# Side-chain swaps in a minibinder against a Planctomycetaceae nickel uptake protein

The binder covers a sheet of strands on its target, where aromatic rings lie beside small alanines and charged residues line the edges. The target is the nickel uptake substrate-specific transmembrane region from Planctomycetaceae, or possibly one domain of it, and the binder is a three-helix protein of 78 residues.

Target sequence: MTHQRALTATALILIPLAWAGCSEHGPPLGSVSGTVTWNGEPVPFAYVVFQPVEPKGAYGAAYSDADGRYELLYSRDRRGALVGKHAVTVRTSSVDEIQVEDKKTGLMVTPPLPKGYRPKMEKQFERQVAAGDNAIDLEIKR

Starting binder: MSEEKLSPQEKADLEKFAIIADAAFESGAKKGAPLKQIAKELEKIIEEVAPKDDSPEMREIVERMKQVLADYKRKQAQ

Structure prediction before any mutation:
Amino acid sequence: MTHQRALTATALILIPLAWAGCSEHGPPLGSVSGTVTWNGEPVPFAYVVFQPVEPKGAYGAAYSDADGRYELLYSRDRRGALVGKHAVTVRTSSVDEIQVEDKKTGLMVTPPLPKGYRPKMEKQFERQVAAGDNAIDLEIKR
Amino acid sequence: MSEEKLSPQEKADLEKFAIIADAAFESGAKKGAPLKQIAKELEKIIEEVAPKDDSPEMREIVERMKQVLADYKRKQAQ
Repeated sequence: MTHQRALTATALILIPLAWAGCSEHGPPLGSVSGTVTWNGEPVPFAYVVFQPVEPKGAYGAAYSDADGRYELLYSRDRRGALVGKHAVTVRTSSVDEIQVEDKKTGLMVTPPLPKGYRPKMEKQFERQVAAGDNAIDLEIKR
Repeated sequence: MSEEKLSPQEKADLEKFAIIADAAFESGAKKGAPLKQIAKELEKIIEEVAPKDDSPEMREIVERMKQVLADYKRKQAQ
């Protein structure tokens, strides 16, 4: 005789509040890289900031390199920026601050700068960051 | 009596700069990235900006900057 005790569900079923709000992963990041250009020419040593606007959070930032390439850093160990809409700022550096070592001479030189380059200029963009890899070029025009 | 203190936004910007500098030094931006200029800016902040604010938050930021700079200089000596 097989006795299956019908363990009737007791009336102790509390209404579970959704507690899924405590995610240990935090908001997702997308990796962000691209090129800063001015009228199609690369802008070295530009400071790029991706400030999330909704939701608010920590920004990702980077300097462009001698080829105008940048890769955002969110924190020491995490690259990119929060997924979502961003207010993006690019700031050009003073010419005196754009110095690289010439590999042949060892002297500090200013690399080629775009025609019409304006130092200490700030430009703003709006961009979306998706999960995964984002290639986002930032073209400064007159 | 009071020293000029940095705003919370200014401290956040300094902390982010320390993180960005550390990453630039560690990635081995050998393509002529301005690592020397970044190092000089860290030195300037440590010597000229940081003394304006002696809060625990600022002390932590300064310690991070000093460590980032020391690591960079050690690698350059190799």

At the start, the binder's first helix lies across target Tyr59, Ala61 to Tyr63, and Leu73 to Arg76. The following loop and second helix meet target Phe45, and the third helix passes near Arg76. All structures and binding effects described here are computed, and none has been measured.

Trial 1. The swaps are F17I, I19V, D22Y and P34N. Binder Phe17 rests on target Tyr63, Ile19 on Leu73, Ser75 and Arg76, and Pro34 on Phe45, while Asp22 has no steady partner. The set is predicted to reduce affinity and is dropped. The variant cannot be placed reliably on the target, so contacts do not reveal which swap is responsible.

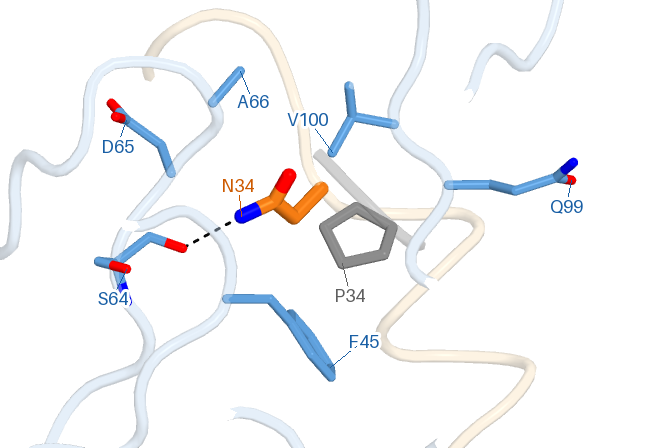
P34N near target Phe45, Gln99 and Val100, with the old side chain gray, the new one orange and target residues blue. In every panel, a dashed line is a polar contact in that particular model; the discussion ignores those that don't recur across predictions.

Trial 2. G32W replaces a binder loop glycine that grazes target Val100. Carrying it, the binder is predicted to bind like the starting design, so glycine stays. The tryptophan lies against target Ala66 and Val100, and its loop neighbors gain contacts with Ile98 and Gln99. Added contacts alone evidently do not guarantee a gain.

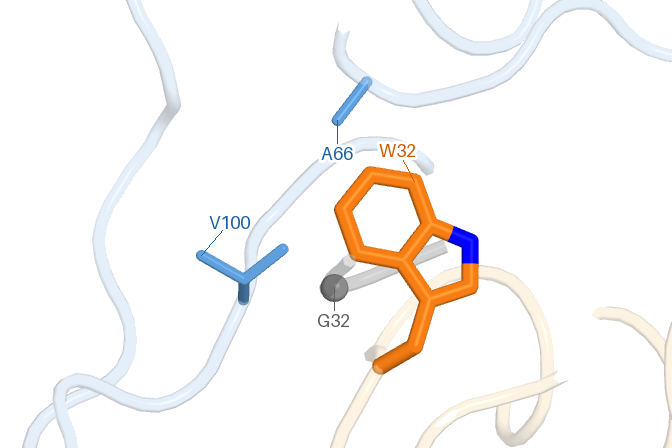
G32W beside target Ala66 and Val100, with the old binder laid onto the new pose.

Trial 3. R64H replaces a third-helix arginine that sits close to the target's own Arg76. The swap renders the binder more potent in the prediction and is carried forward. The binder shifts, and its His64 settles against Arg76. A mostly neutral ring probably relieves repulsion between two positive charges while still offering a surface for contact.

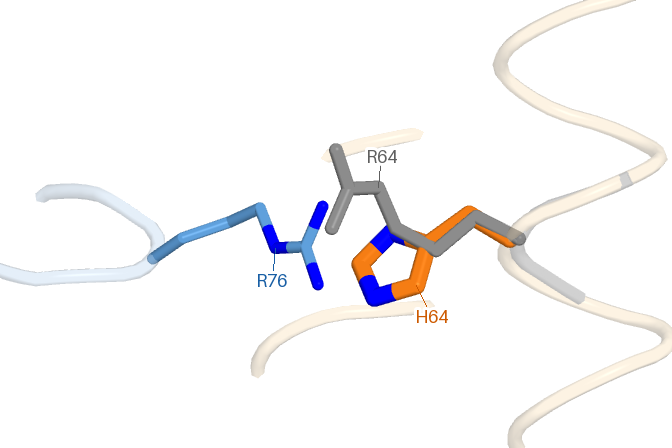
R64H beside target Arg76, with the old binder laid onto the new pose.

Trial 4. Q9E, D13E, I20L and E48D come together. Binder Asp13 hydrogen-bonds to target Tyr59, Ile20 covers Tyr47, Ala61 and Tyr63, and Gln9 and Glu48 only skim the target. The modelled interaction loses much strength against the best design so far, and the set is dropped. In the shifted pose, binder Glu13 bonds to Tyr59 through its backbone, Leu20 trades Tyr63 for Leu73, and His64 loses its packing against Arg76. Any of these could contribute.

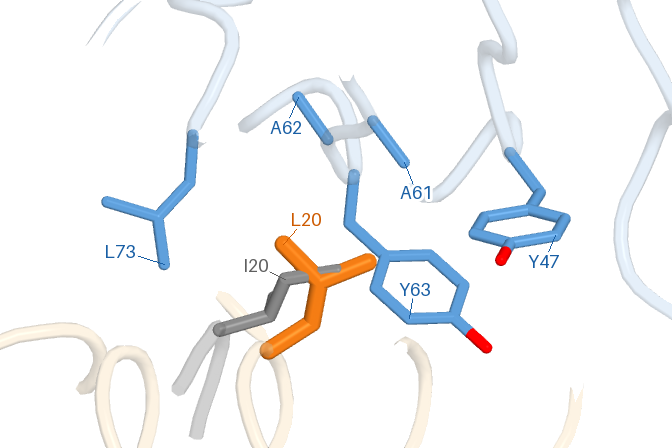
I20L among target Tyr47, Ala61, Ala62, Tyr63 and Leu73.

Trial 5. Q37H changes a second-helix glutamine that leans on target Glu97. The prediction is essentially unaltered binding, and the swap is not kept. The pose shifts, but histidine meets the same glutamate, suggesting that either polar side chain can do this job.

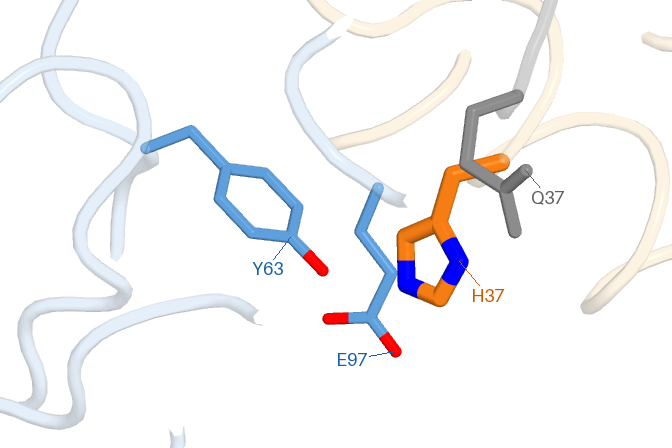
Q37H near target Tyr63 and Glu97.

Trial 6. I19V, I20V and E26Q now accompany Q37H. Binder Ile19 touches target Leu73, Ser75 and Arg76, Ile20 touches Tyr47, Ala61 and Tyr63, Gln37 meets Glu97, and Glu26 has no steady contact. If these swaps were made, binding would probably improve, and all four are carried forward. Positions 19 and 37 keep their partners, Gln26 stays free, and Val20 covers target Ala61, Ala62 and Tyr63 in a shifted pose. The smaller valines may seat the helix better on the sheet, though neither is tested alone.

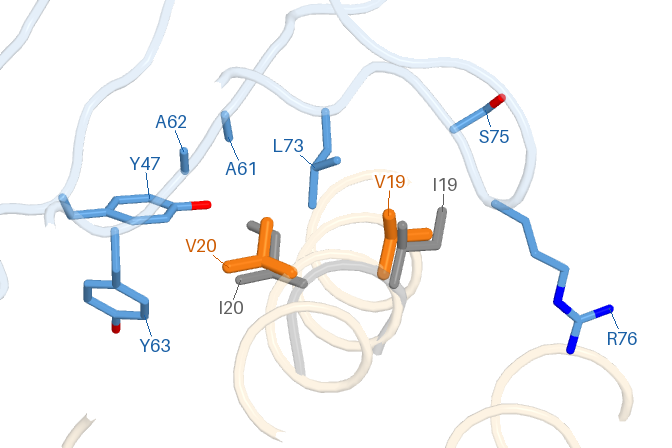
I20V and I19V against target Tyr47, Ala61 to Tyr63, Leu73, Ser75 and Arg76.

Trial 7. The swaps are K16L, F17Y, H37N and H64D. Binder Lys16 hydrogen-bonds to the target backbone at Tyr59 and Tyr74, Phe17 brushes Tyr63, His37 meets Glu97, and His64 now bonds to Arg76. The set is predicted to be affinity-reducing and is dropped. Binder Tyr17 gains a hydrogen bond to Tyr63, Asp64 forms a salt bridge with Arg76, and Asn37 stays on Glu97. Leu16 still packs but cannot make lysine's hydrogen bonds, a loss that may outweigh those gains.

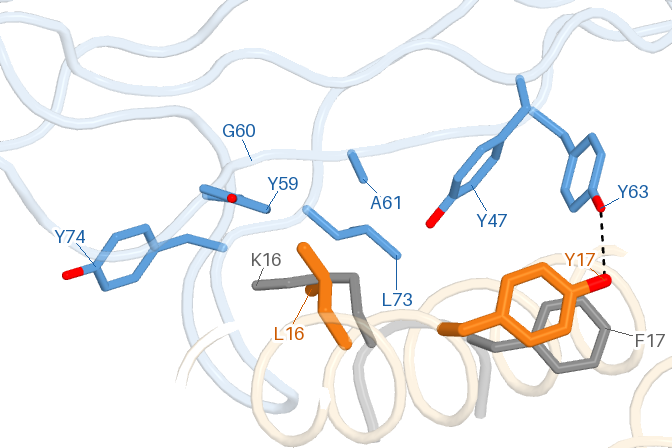
K16L and F17Y near target Tyr47, Tyr59, Ala61, Tyr63, Leu73 and Tyr74.

Trial 8. P34M replaces the loop proline resting on target Phe45 and Ile98. With it, the binder is expected to bind like the best design so far, and proline stays. Met34 reaches target Phe45 and Tyr63, and its backbone bonds to that of Glu97. The pose shifts and binder Lys16 leaves target Ala61, so gains and losses may cancel.

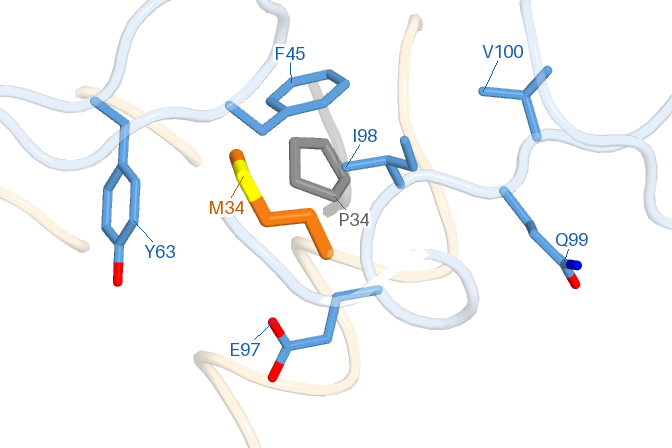
P34M among target Phe45, Tyr63, Glu97 and Ile98.

Trial 9. F17Y alone adds a hydroxyl to the first-helix ring that brushes target Tyr63. It leaves the binder neither more nor less potent in the prediction and is not kept. Tyrosine lies more fully against Tyr63, and either ring seems acceptable. This points toward the other swaps as the source of the loss in trial 7.

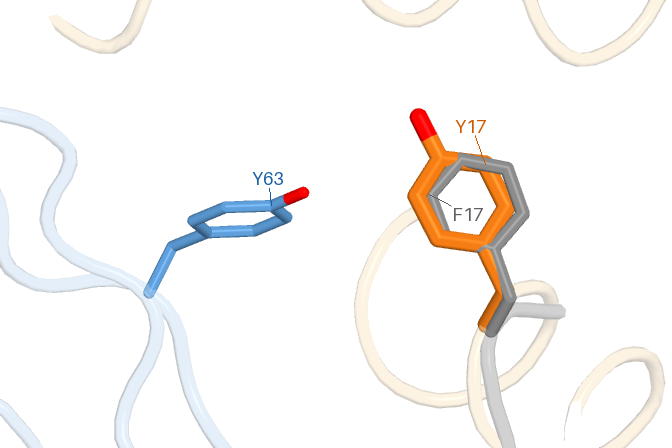
F17Y beside target Tyr63.

Trial 10. V20W, G32F, P34V and H37Y come together. Binder Val20 covers target Ala61 to Tyr63, Gly32 skims Ala66 and Val100, Pro34 meets Phe45 and Ile98, and His37 meets Glu97. The computed interaction is far weaker than that of the best design so far, and the set is dropped. No dependable pose emerges. Tryptophan may be too bulky where the helix meets the sheet, but the other swaps could also be at fault.

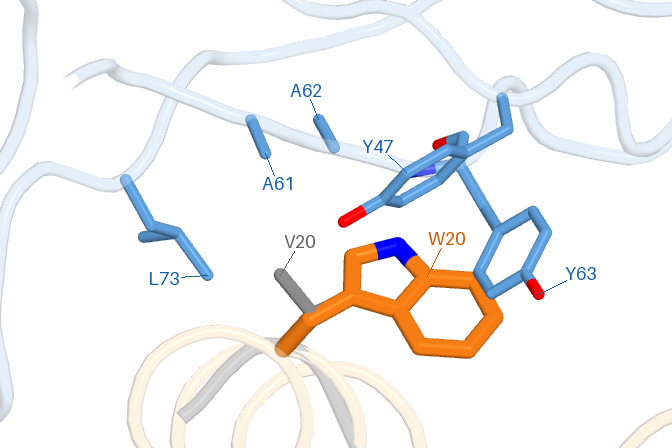
V20W near target Tyr47, Ala61 to Tyr63 and Leu73, with the variant laid onto the earlier pose.

Trial 11. H64T replaces the histidine that lies against target Arg76 and hydrogen-bonds to it. The prediction is impaired binding, so histidine stays. Threonine hardly reaches Arg76. The benefit of histidine therefore seems to involve direct contact as well as the absence of a positive charge.

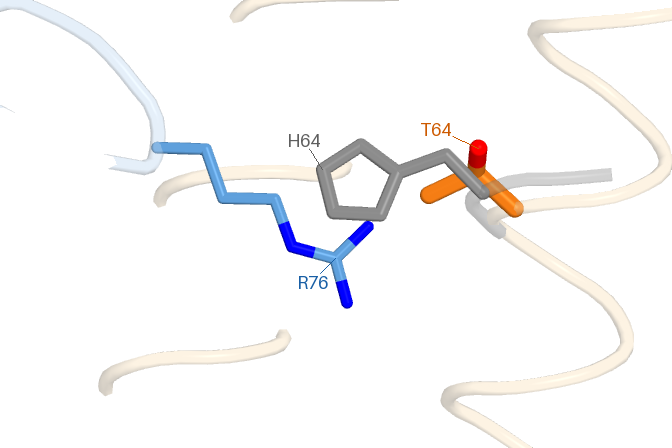
H64T beside target Arg76.

Trial 12. D13L replaces the first-helix aspartate that touches and hydrogen-bonds to target Tyr59. If it were made, binding would probably be severely compromised, so aspartate stays. The variant has no trustworthy placement. Leucine is similar in shape but has neither a charge nor a side-chain acceptor, suggesting that polar chemistry matters here.

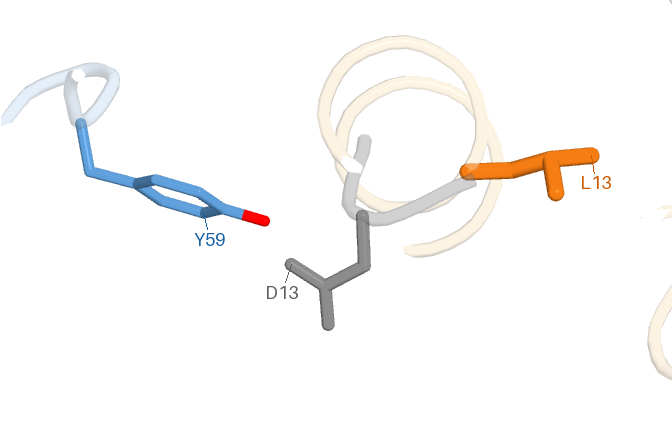
D13L beside target Tyr59, with the variant laid onto the earlier pose.

Trial 13. The swaps are D13M, V19L, H37L and Q76R. Binder Asp13 bonds to target Tyr59, Val19 touches Leu73, Ser75 and Arg76, His37 meets Glu97, and Gln76 grazes Glu101. The set is predicted to reduce affinity sharply and is dropped. Its pose is too uncertain to read. Losing Asp13 is a plausible cause given trial 12, although it is not isolated here.

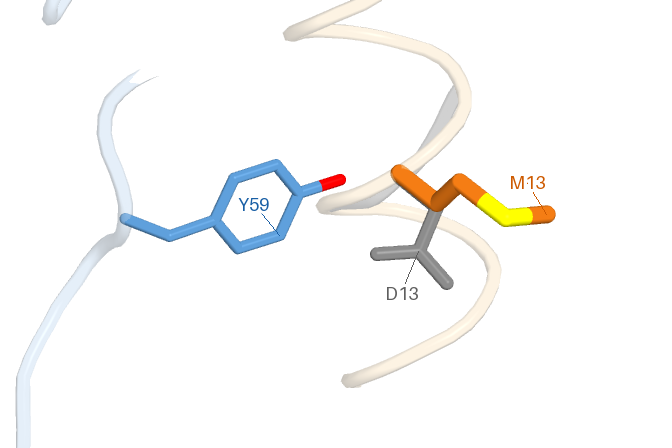
D13M beside target Tyr59, with the variant laid onto the earlier pose.

Trial 14. A33F replaces a loop alanine that only just reaches target Val100. Carrying it, the binder is predicted to bind better than the best design so far, and the swap is kept. The ring lies against target Phe45, Tyr63, Ser64 and Asp65, probably burying a partly aromatic patch that alanine is too short to cover.

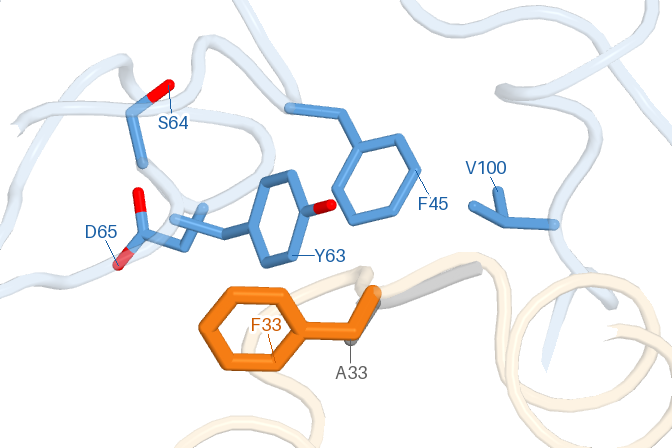
A33F among target Phe45, Tyr63, Ser64, Asp65 and Val100.

Trial 15. A12I, D13N, K16R and H37F come together. Binder Ala12 skims target Tyr59, Asp13 bonds to it, Lys16 bonds to the backbone of Tyr59 and Tyr74, and His37 meets Glu97. The swaps render the binder far less potent in the prediction and are dropped. Those contacts survive, and Ile12 engages Tyr59 more closely. Elsewhere, binder Glu15 loses a salt bridge to target Arg76 and binder Lys36 leaves Met108. These losses or the missing Asp13 charge may matter, but the contacts do not clearly explain so large a fall.

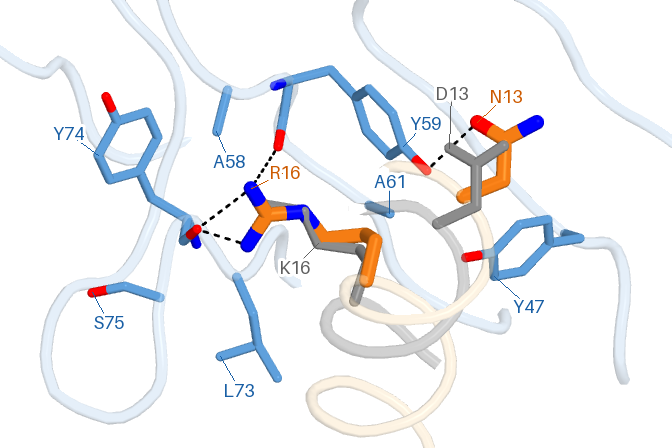
K16R and D13N near target Tyr59, Ala61 and Tyr74.

Trial 16. P34I replaces the proline that now touches target Phe45, Glu97 and Ile98. The modelled interaction loses a great deal of strength, so proline stays. Ile34 retains only Phe45 as the pose shifts. Binder Phe33 leaves target Tyr63 and Ser64, and binder Lys31 loses its backbone bond to Ala66. Since unbranched methionine is tolerated in an earlier design, branching next to the backbone may be what unsettles this loop.

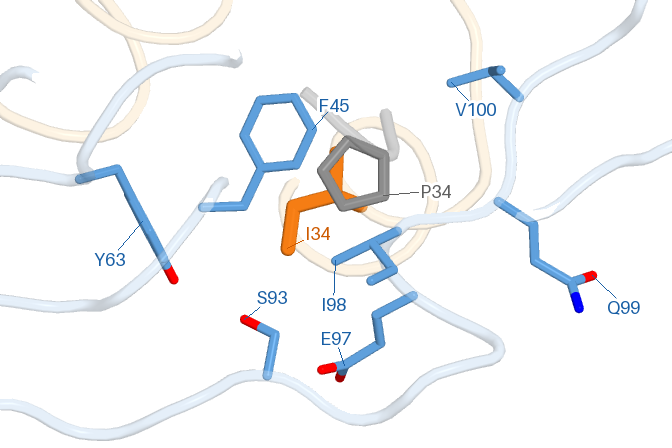
P34I among target Phe45, Tyr63, Glu97 and Ile98.

Trial 17. Q9E changes a first-helix glutamine that lightly touches target Tyr59. If it were made, binding would probably be about the same, and it is not kept. Glutamate finds no lasting partner, which suggests a peripheral position and an unlikely cause of the loss in trial 4.

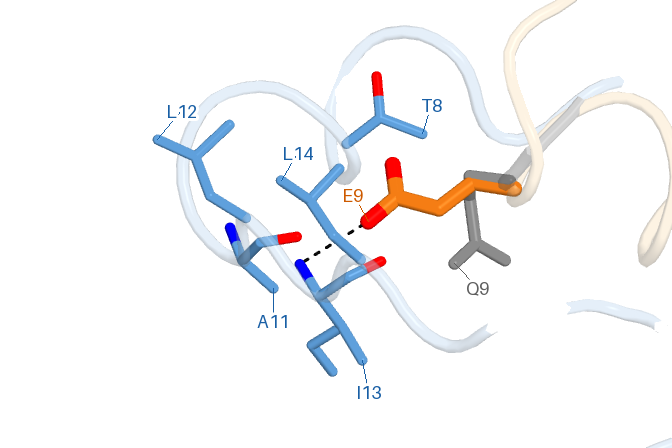
Q9E with target Thr8 and Ala11 to Leu14, with the old binder laid onto the new pose.

The best design overall comes from trial 14 and carries I19V, I20V, E26Q, A33F, Q37H and R64H. It is predicted to bind far better than the start, with a confidently modelled interface.

Final binder: MSEEKLSPQEKADLEKFAVVADAAFQSGAKKGFPLKHIAKELEKIIEEVAPKDDSPEMREIVEHMKQVLADYKRKQAQ

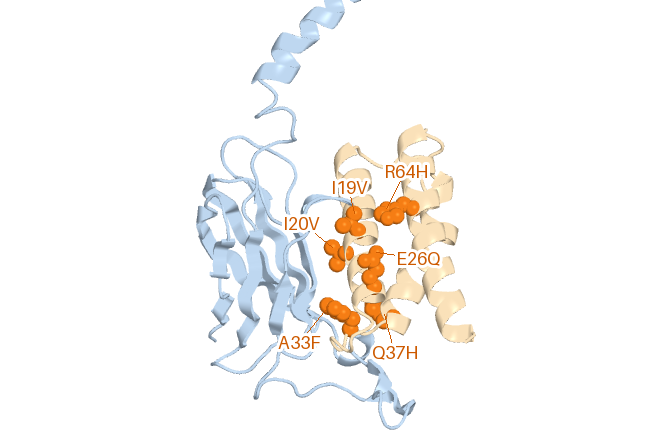
The final complex, with the target pale blue, the binder pale orange and side chains that differ from the start as orange spheres.

The predictions favor a first helix with polar anchors beside compact hydrophobic residues. Binder Asp13 bonds to target Tyr59, Lys16 to the target backbone, and Glu15 to Arg76. Valines at binder positions 19 and 20 fit the sheet, and position 17 accepts phenylalanine or tyrosine. In the loop, the predictions favor an aromatic ring at 33 against target Phe45 and Tyr63, followed by proline. Histidine at binder position 64 suits target Arg76, while 37 takes glutamine or histidine.

The clearest things to avoid in the binder are leucine at 13, isoleucine at 34, and arginine or threonine at 64. Larger residues at 20 and replacements for Lys16 also look unfavorable, though that evidence comes only from combined swaps.